The target is a bacterial cytidine deaminase, an enzyme that converts cytidine to uridine. The binding site combines its N-terminal tail, the helix that follows, a stretch of β-strand and part of a later helix. The binder is a nanobody, with three variable loops (CDR1, CDR2 and CDR3) on a conserved framework.

Target sequence: MLINDKVLLQMANDARKNAYCPYSKFPVGAALLCSDGAVFTGVNVENAVNGLSICAERTAIFKAISEGHHDFVKLAVSCASDACRPCGACRQVIFEHAPEIEILMGNPDGSFVRTTIRDLLPEAFERPG

Starting nanobody: QVQLQESGGGLVQAGGSLRLSCAASGTLYSLNVMGWYRQAPGKEREFVAAIYSDGSTNYADSVKGRFTISRDNAKNTVYLQMNSLKPEDTAVYYCAVLNYSPRRGYSDLYWGQGTQVTVSS

Structure prediction before any mutation:
């Protein structure tokens, strides 16, 4: 495939410039690689009411789904923190749509820690039945 | 929005060389990936090589050591130098560009029309 892990993380990092984060001042970017090679990026979009804020990972996933993409193979997350981690709500959303997805948690120097959503959210909630 | 034009294909004897070119026109953003795929008759299109905007490269195992990808960022042109050609390299070669739009928040994948490479025994 044309996209490798370094480029995917770089796309996540470049997307951060578009974050709407007036309350936290902490821009986060995400890049979602689909099985057909398409990439969707997302950024955190904050709200004065914290419960209405949307993380970068969710904006990327929801954008991809709304454009008809459902097979996600890799998600890169970039922010100013080492091993930029999805929050718990984002882990649940990631698990819902891509339970086998690989996650690249970016470091500020452009390196990353590789993991899976199953490692980040063990015993994830699933509806009975 | 991006148009791709391949050139440099043709007929060559086994062990010979060809150089493919692909010029991209239209708007290319600073973060893009240029590369090559190929498709032999009755087979699926397969990845050959990619070059990133920082100059780093990636090759399919079947072409490592024989093919070299390069790019001219000023001309938005990607090249594929194909050495030690084999009959198995016979295929239509397609230029591909992944163009990431920071404003739109997604990437578009563009394809050229293809150029025929035929390697005879």
């Amino acid at each position: 495939m044309l996209i490798n892990d370094k480029v995917l993380l770089q796309m996540a990092n470049d997307a951060r410039k578009n974050a709407y984060c007036p309350y936290s001042k902490f821009p986060v970017g995400a890049a979602l690689l689909c099985s057909d090679g398409a990439v969707f990026t997302g950024v955190n979009v904050e709200n004065a009411v914290n419960g209405l804020s949307i993380c970068a990972e969710r904006t990327a996933i929801f954008k991809a789904i709304s454009e008809g993409h459902h097979d996600f193979v890799k998600l890169a997350v970039s922010c100013a923190s080492d091993a930029c981690r999805p929050c718990g709500a984002c882990r649940q959303v990631i698990f819902e749509h891509a339970p086998e997805i690989e996650i690249l948690m970016g470091n500020p120097d452009g390196s990353f820690v590789r993991t899976t959503i199953r490692d980040l959210l063990p015993e994830a909630f699933e509806r009975p039945g | 929005q991006v148009q791709l034009q391949e050139s440099g294909g043709g007929l060559v004897q086994a062990g010979g060389s060809l150089r493919l070119s692909c010029a991209a026109s239209g708007t290319l953003y600073s973060l893009n990936v240029m590369g090559w795929y190929r498709q032999a008759p009755g087979k699926e299109r397969e990845f050959v090589a990619a070059i990133y905007s920082d100059g780093s490269t990636n090759y399919a195992d079947s072409v490592k050591g024989r093919f070299t990808i390069s790019r001219d960022n000023a001309k938005n042109t990607v090249y594929l130098q194909m050495n030690s050609l084999k009959p198995e390299d016979t295929a239509v070669y397609y230029c591909a560009v992944l163009n990431y739009s920071p404003r739109r928040g997604y990437s578009d994948l563009y394809w050229g029309q293809g150029t025929q490479v035929t390697v005879s025994s």

Residues are numbered sequentially along each chain, not by an antibody scheme. Every structure here is a computed prediction, and every outcome is calculated from the modelled interface rather than measured.

At the start, the nanobody's Val33, Tyr37, Phe47 and Ala50 gather around target Leu2, while CDR3 forms backbone hydrogen bonds with target Val39 and Thr41. Each new design is made from, and compared with, the best so far, called the working design.

## Position 33 in CDR1

Binder Val33 rests against target Leu2. What happens with the replacement Val33 to Thr?

Predicted binding is about the same, and the working design keeps valine. The variant cannot be placed reliably, so its contacts are unknown. Threonine's similar size and branching may explain the tolerance.

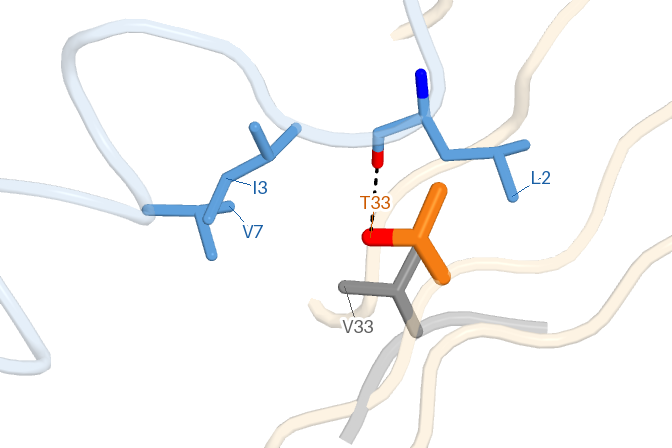
Val33 to Thr near target Leu2, Ile3 and Val7, with the old side chain gray, the new one orange and target residues blue. Only one of the repeated predictions is pictured each time, with dashes for its possible hydrogen bonds; the description keeps to bonds found in a majority of the models.

## The base of CDR3

Binder Ala96 only grazes target Leu2. How does Ala96 to Leu fare?

The modelled interface deteriorates, so alanine stays. No dependable structure shows why, but there may be too little room for a larger side chain.

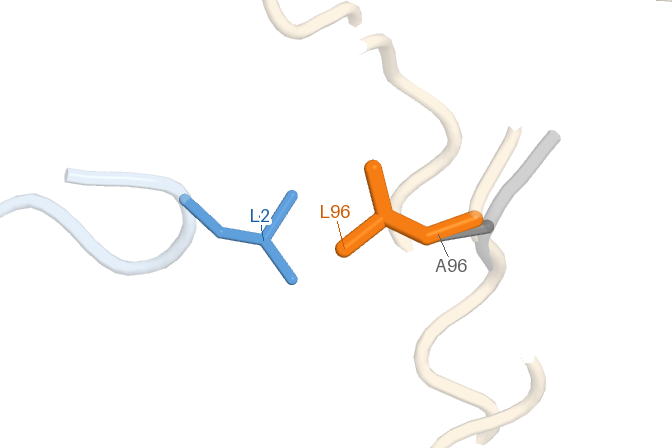
Ala96 to Leu beside target Leu2.

## Leucine at position 35

Binder Gly35 also lies just within reach of target Leu2. What does Gly35 to Leu do?

This replacement is predicted to be harmful and is dropped. Its contacts are uncertain, though a side chain added here could crowd the space that receives Leu2.

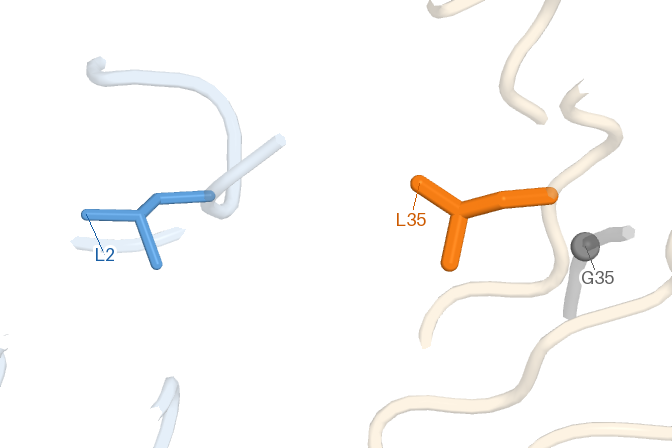
Gly35 to Leu beside target Leu2.

## Positions 54 and 107

Binder Asp54 forms a salt bridge with target Lys6, and binder Ser107 hydrogen-bonds to the backbone of target Val39. What follows from Asp54 to Ala together with Ser107 to Met?

Predicted binding is weaker, and neither is kept. The model settles on no clear arrangement. Removing the charge pair or adding bulk beside the strand could each be responsible.

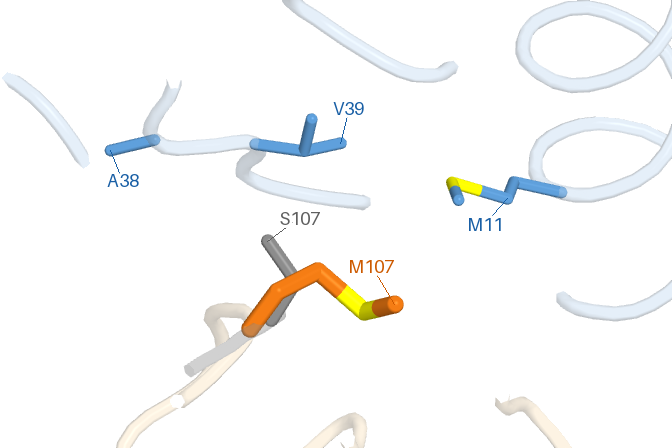
Ser107 to Met near target Met11, Ala38 and Val39.

## Positions 105 and 107

The backbone of binder Gly105 hydrogen-bonds to target Thr41 and Lys63, while binder Ser107 pairs with target Val39. What if Gly105 to Phe is combined with Ser107 to Ala?

The modelled interface improves, and this becomes the working design. Phe105 lies against target Asn18, Thr41, Val43 and Lys63, Ala107 touches target Met11, and both keep their backbone pairing with the strand. Met11 also gains contact with binder Leu98 and a hydrogen bond between its backbone and binder Tyr100. Added packing around a preserved backbone probably helps, although this design cannot divide the credit between the replacements.

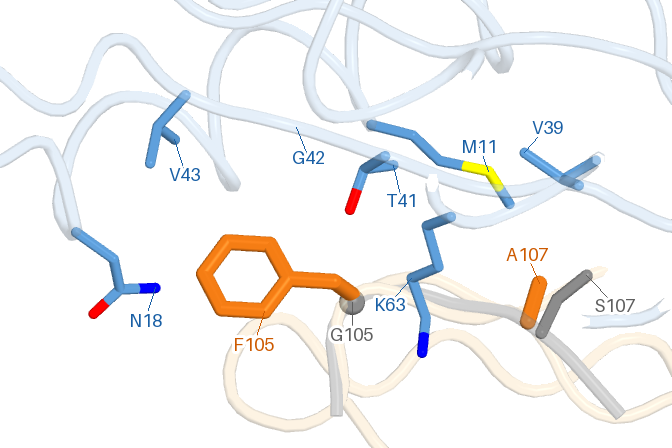
Gly105 to Phe and Ser107 to Ala among target Met11, Asn18, Val39, Thr41, Val43 and Lys63.

## Position 52 in CDR2

Binder Tyr52 hydrogen-bonds to the backbone of target Leu2 and leans on target Asn4 and Val7. How does the complex respond to Tyr52 to Glu?

Predicted binding is much weaker, so tyrosine remains. There is no trustworthy pose to inspect, but glutamate presumably loses the ring's packing and brings a charge close to nonpolar Val7.

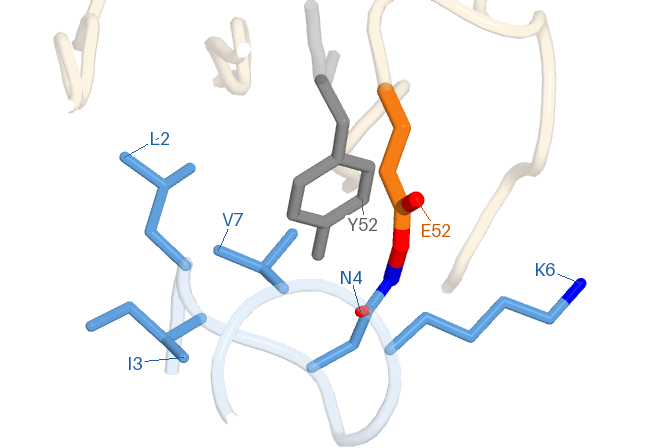
Tyr52 to Glu near target Leu2, Asn4, Lys6 and Val7.

## Position 106 in CDR3

Binder Tyr106 sits against target Phe40. What is the effect of Tyr106 to Lys?

It is predicted to stabilize the complex greatly, and it joins the working design. Lys106 still touches Phe40 and adds a salt bridge with target Glu67. Meanwhile, binder Tyr100 gains contact with target Asp14 and loses its hydrogen bond to target Met11. Lysine probably suits this spot because its hydrocarbon stem can cover a ring while its charged tip reaches an acid.

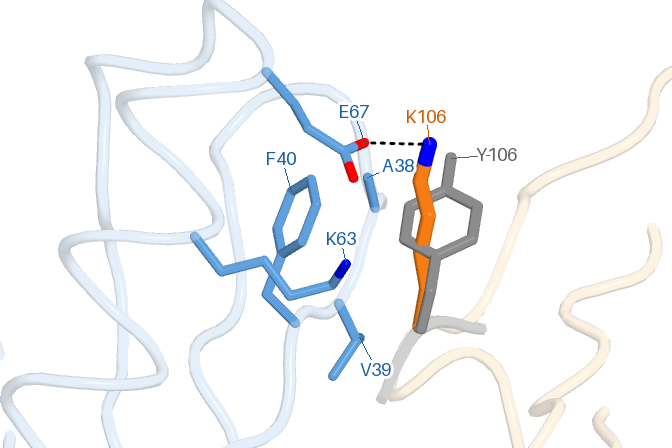
Tyr106 to Lys near target Phe40, Lys63 and Glu67.

## Positions 31 and 107

Binder Leu31 covers Gln10, Met11 and Asp14 on the target's first helix. Binder Ala107 touches target Met11 and Val39, pairing with the latter's backbone. What comes of Leu31 to Ile plus Ala107 to Ile?

The modelled interface deteriorates sharply, and both are discarded. The new contacts cannot be assigned with confidence. Isoleucine branches close to the backbone and might fit poorly at either position, or at both.

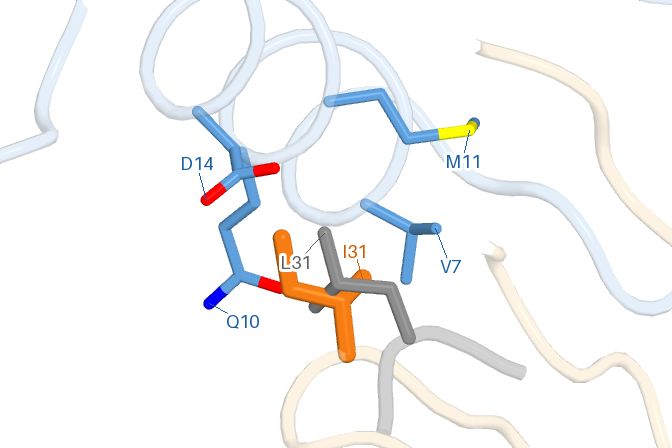
Leu31 to Ile near target Val7, Gln10, Met11 and Asp14.

## Position 98 in CDR3

Binder Leu98 contacts target Ile3. Which way does Leu98 to Thr move the prediction?

Predicted binding is stronger, and the working design takes on Thr98. Threonine still touches Ile3, so the contacts do not explain the gain. A smaller side chain may simply fit more easily.

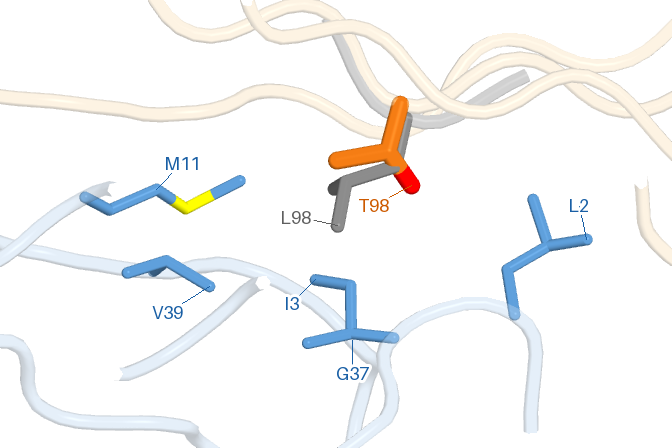
Leu98 to Thr near target Leu2, Ile3, Met11 and Val39.

## Positions 100 and 105

Binder Tyr100 touches target Met11, Asp14 and Thr41, hydrogen-bonding to the last. Binder Phe105 covers target Asn18, Thr41, Val43 and Lys63. How do Tyr100 to Trp and Phe105 to Leu fare together?

The pair is predicted to be very harmful and is not kept. Trp100 retains its neighbours but hydrogen-bonds to Asp14 instead of Thr41. Leu105 lies against target Ala15 and Asn18, giving up the ring's other packing and the backbone-to-backbone bond with Thr41. Binder Leu31, Arg104 and Lys106 lose contacts too. The loop seems to sit differently, and either replacement could be the cause.

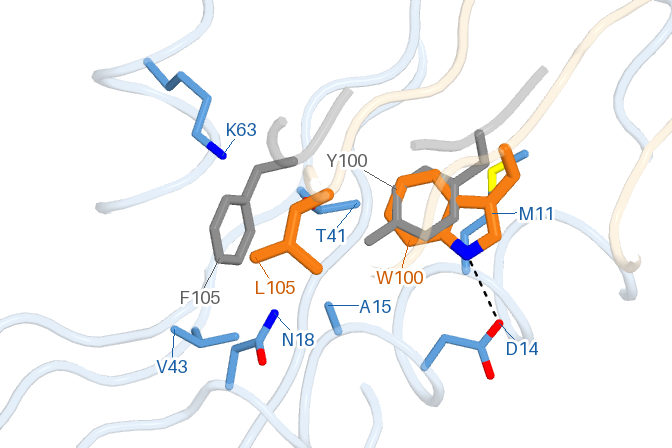
Tyr100 to Trp and Phe105 to Leu among target Met11, Asp14, Ala15, Asn18 and Thr41.

## Arginine at position 31

Binder Leu31 spans target Gln10, Met11 and Asp14. What does Leu31 to Arg bring?

Predicted binding becomes far weaker, and leucine stays. Arg31 forms a salt bridge with Asp14, but leaves Gln10 and Met11 and approaches the positive charge of target Lys17. Other losses include the bridge from binder Asp54 to target Lys6. The new charge pair apparently cannot repay the repulsion and lost contacts.

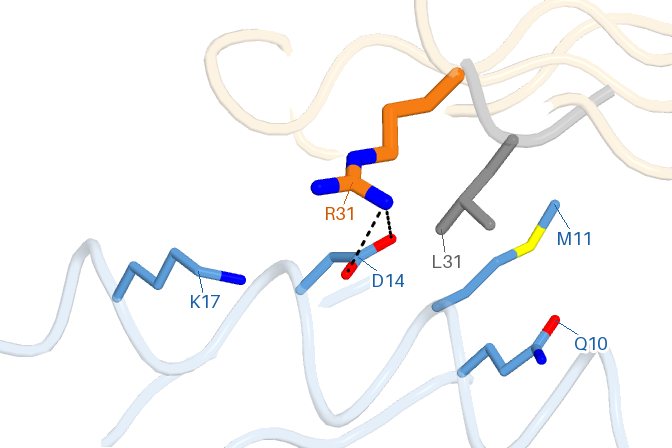
Leu31 to Arg near target Gln10, Met11, Asp14 and Lys17.

## Glycine at position 105

The ring of binder Phe105 meets target Asn18, Thr41, Val43 and Lys63. What happens when Phe105 to Gly restores the starting residue?

The reversal is predicted to destabilize the complex, so Phe105 is retained. Glycine makes backbone hydrogen bonds to Thr41 and Lys63, but the ring's packing disappears, as does the bond from binder Arg104 to Lys63. Because this replacement is made alone, it suggests that phenylalanine contributes in its own right.

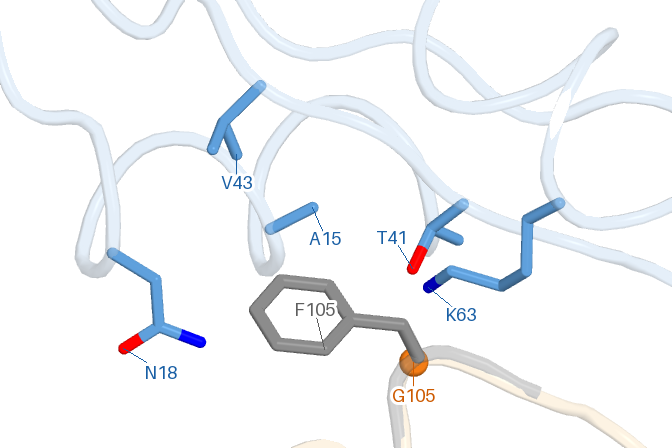
Phe105 to Gly near target Asn18, Thr41, Val43 and Lys63.

## Proline at position 35

Binder Gly35 makes only glancing contact with target Leu2. How does Gly35 to Pro turn out?

The modelled interface deteriorates severely, and glycine remains. No reliable pose emerges. Like leucine, proline may need more room than is available, and it also removes a backbone hydrogen-bond donor that the nanobody's fold may use.

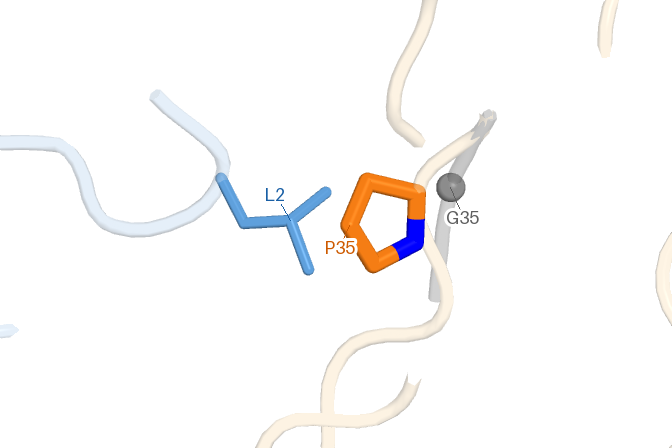
Gly35 to Pro beside target Leu2, with the variant laid onto the working design's pose.

## Glutamate at position 105

Binder Phe105 rests on a largely polar patch of target Asn18, Thr41, Val43 and Lys63. What would Phe105 to Glu do there?

It is predicted to destabilize the complex greatly and is set aside. Glu105 hydrogen-bonds to Asn18 and, through its backbone, to Thr41 and Lys63. However, it packs only against Thr41 and forms no salt bridge with Lys63. Partly burying an unpaired charge may explain why it fares worse than glycine.

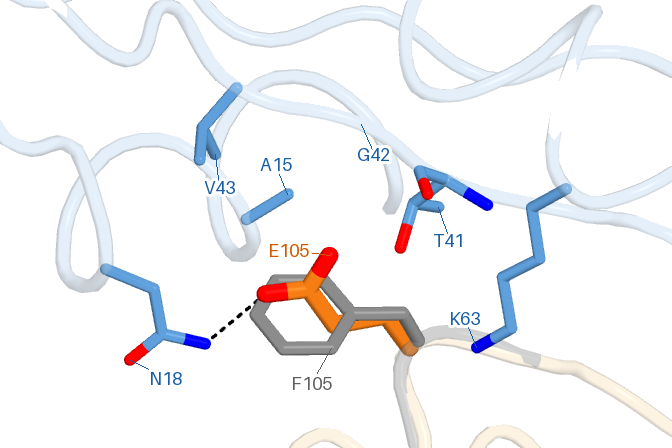
Phe105 to Glu near target Asn18, Thr41, Val43 and Lys63.

## Proline at position 33

In the working design, binder Val33 touches target Leu2 and Val7. What results from Val33 to Pro?

Predicted binding is much weaker, so valine is kept. Pro33 reaches the same residues, but binder Leu31 loses its hold on target Gln10, Met11 and Asp14. Proline probably reshapes the CDR1 backbone in a way that the tolerated threonine need not.

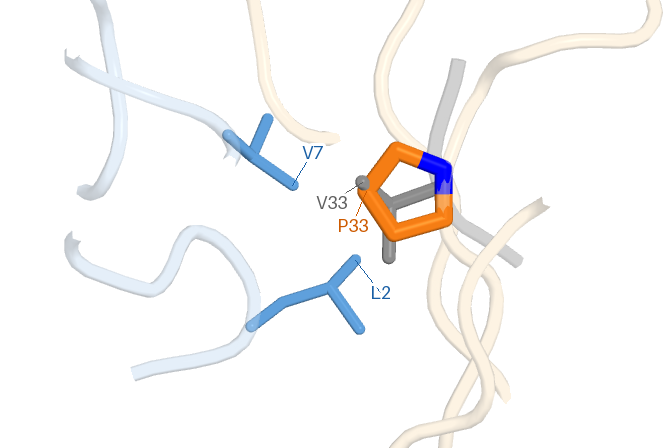
Val33 to Pro beside target Leu2 and Val7.

## Positions 98 and 105

Binder Thr98 touches target Ile3, and binder Phe105 covers the patch around target Thr41. What do Thr98 to Leu and Phe105 to Gly do in combination?

The modelled interface deteriorates greatly, leaving the working design unchanged. Leu98 still meets Ile3, while the ring's packing and the bond from binder Arg104 to target Lys63 vanish. The setback exceeds that of Phe105 to Gly alone, consistent with a separate benefit from Thr98.

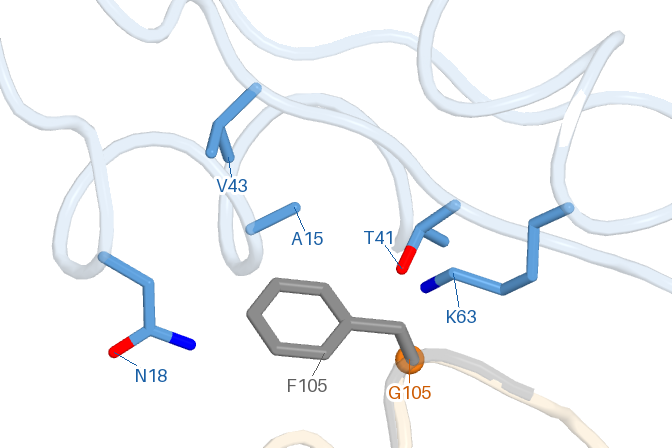
Phe105 to Gly near target Ala15, Asn18, Thr41, Val43 and Lys63.

## Position 104 in CDR3

Binder Arg104 hydrogen-bonds through its backbone to target Lys63. Does Arg104 to Phe make a difference?

It is predicted to be harmful, and arginine stays. Phe104 hardly reaches Lys63, and the hydrogen bond is gone. The side chain may matter indirectly, by influencing where the loop's backbone lies.

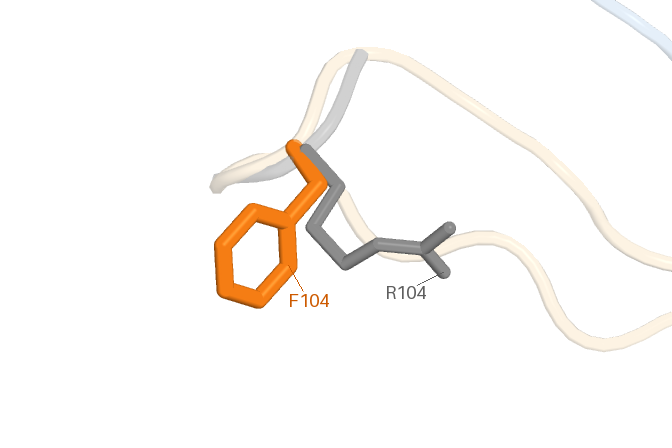
Arg104 to Phe, with no target residue close enough to be drawn.

## Proline at position 31

Binder Leu31 lies along target Gln10, Met11 and Asp14. Where does Leu31 to Pro lead?

Predicted binding is far weaker, and the replacement is dropped. Pro31 touches Gln10 and Met11 but not Asp14. Binder Tyr100 also loses Asp14, and binder Arg104 loses its bond to target Lys63. Proline's shorter reach and rigid backbone may disturb how both loops sit.

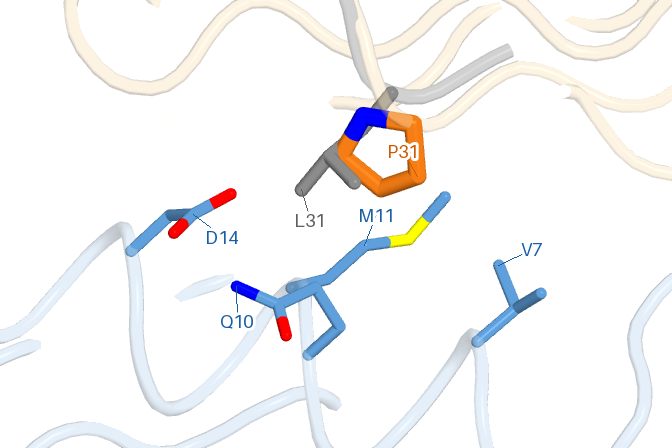
Leu31 to Pro near target Val7, Gln10, Met11 and Asp14.

## What the target asks of a binder

The best design overall carries Leu98 to Thr, Gly105 to Phe, Tyr106 to Lys and Ser107 to Ala, all in CDR3. Its predicted binding is much stronger than the starting nanobody's, and its interface is modelled with confidence.

Final nanobody: QVQLQESGGGLVQAGGSLRLSCAASGTLYSLNVMGWYRQAPGKEREFVAAIYSDGSTNYADSVKGRFTISRDNAKNTVYLQMNSLKPEDTAVYYCAVTNYSPRRFKADLYWGQGTQVTVSS

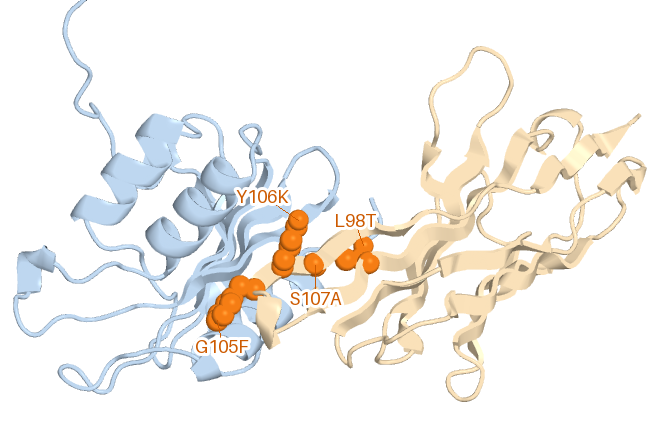
The whole final complex, with the target pale blue, the binder pale orange and side chains that differ from the start as orange spheres.

Along the target's strand, the predictions favor a CDR3 whose backbone pairs with Val39 and Thr41. On the binder, they favor phenylalanine at 105 for broad packing, lysine at 106 to reach both target Phe40 and Glu67, compact threonine at 98, and arginine over phenylalanine at 104. Binder Tyr100 and a small residue at 107 fit this arrangement, although neither position is tested alone.

At the target's tail and first helix, the predictions favor keeping the binder's nonpolar Leu31, aromatic Tyr52 and a valine-sized residue at 33. Binder Tyr37 and Phe47 flank target Leu2, with small residues preferred nearby at 35 and 96. Binder Asp54 supplies a salt bridge to target Lys6, though its separate value is untested.

The predictions argue against bulk at binder positions 35 and 96, proline at 31, 33 or 35, arginine at 31, and glutamate at 52 or 105. A new charge is favored here when it finds a partner while preserving the packing already in place.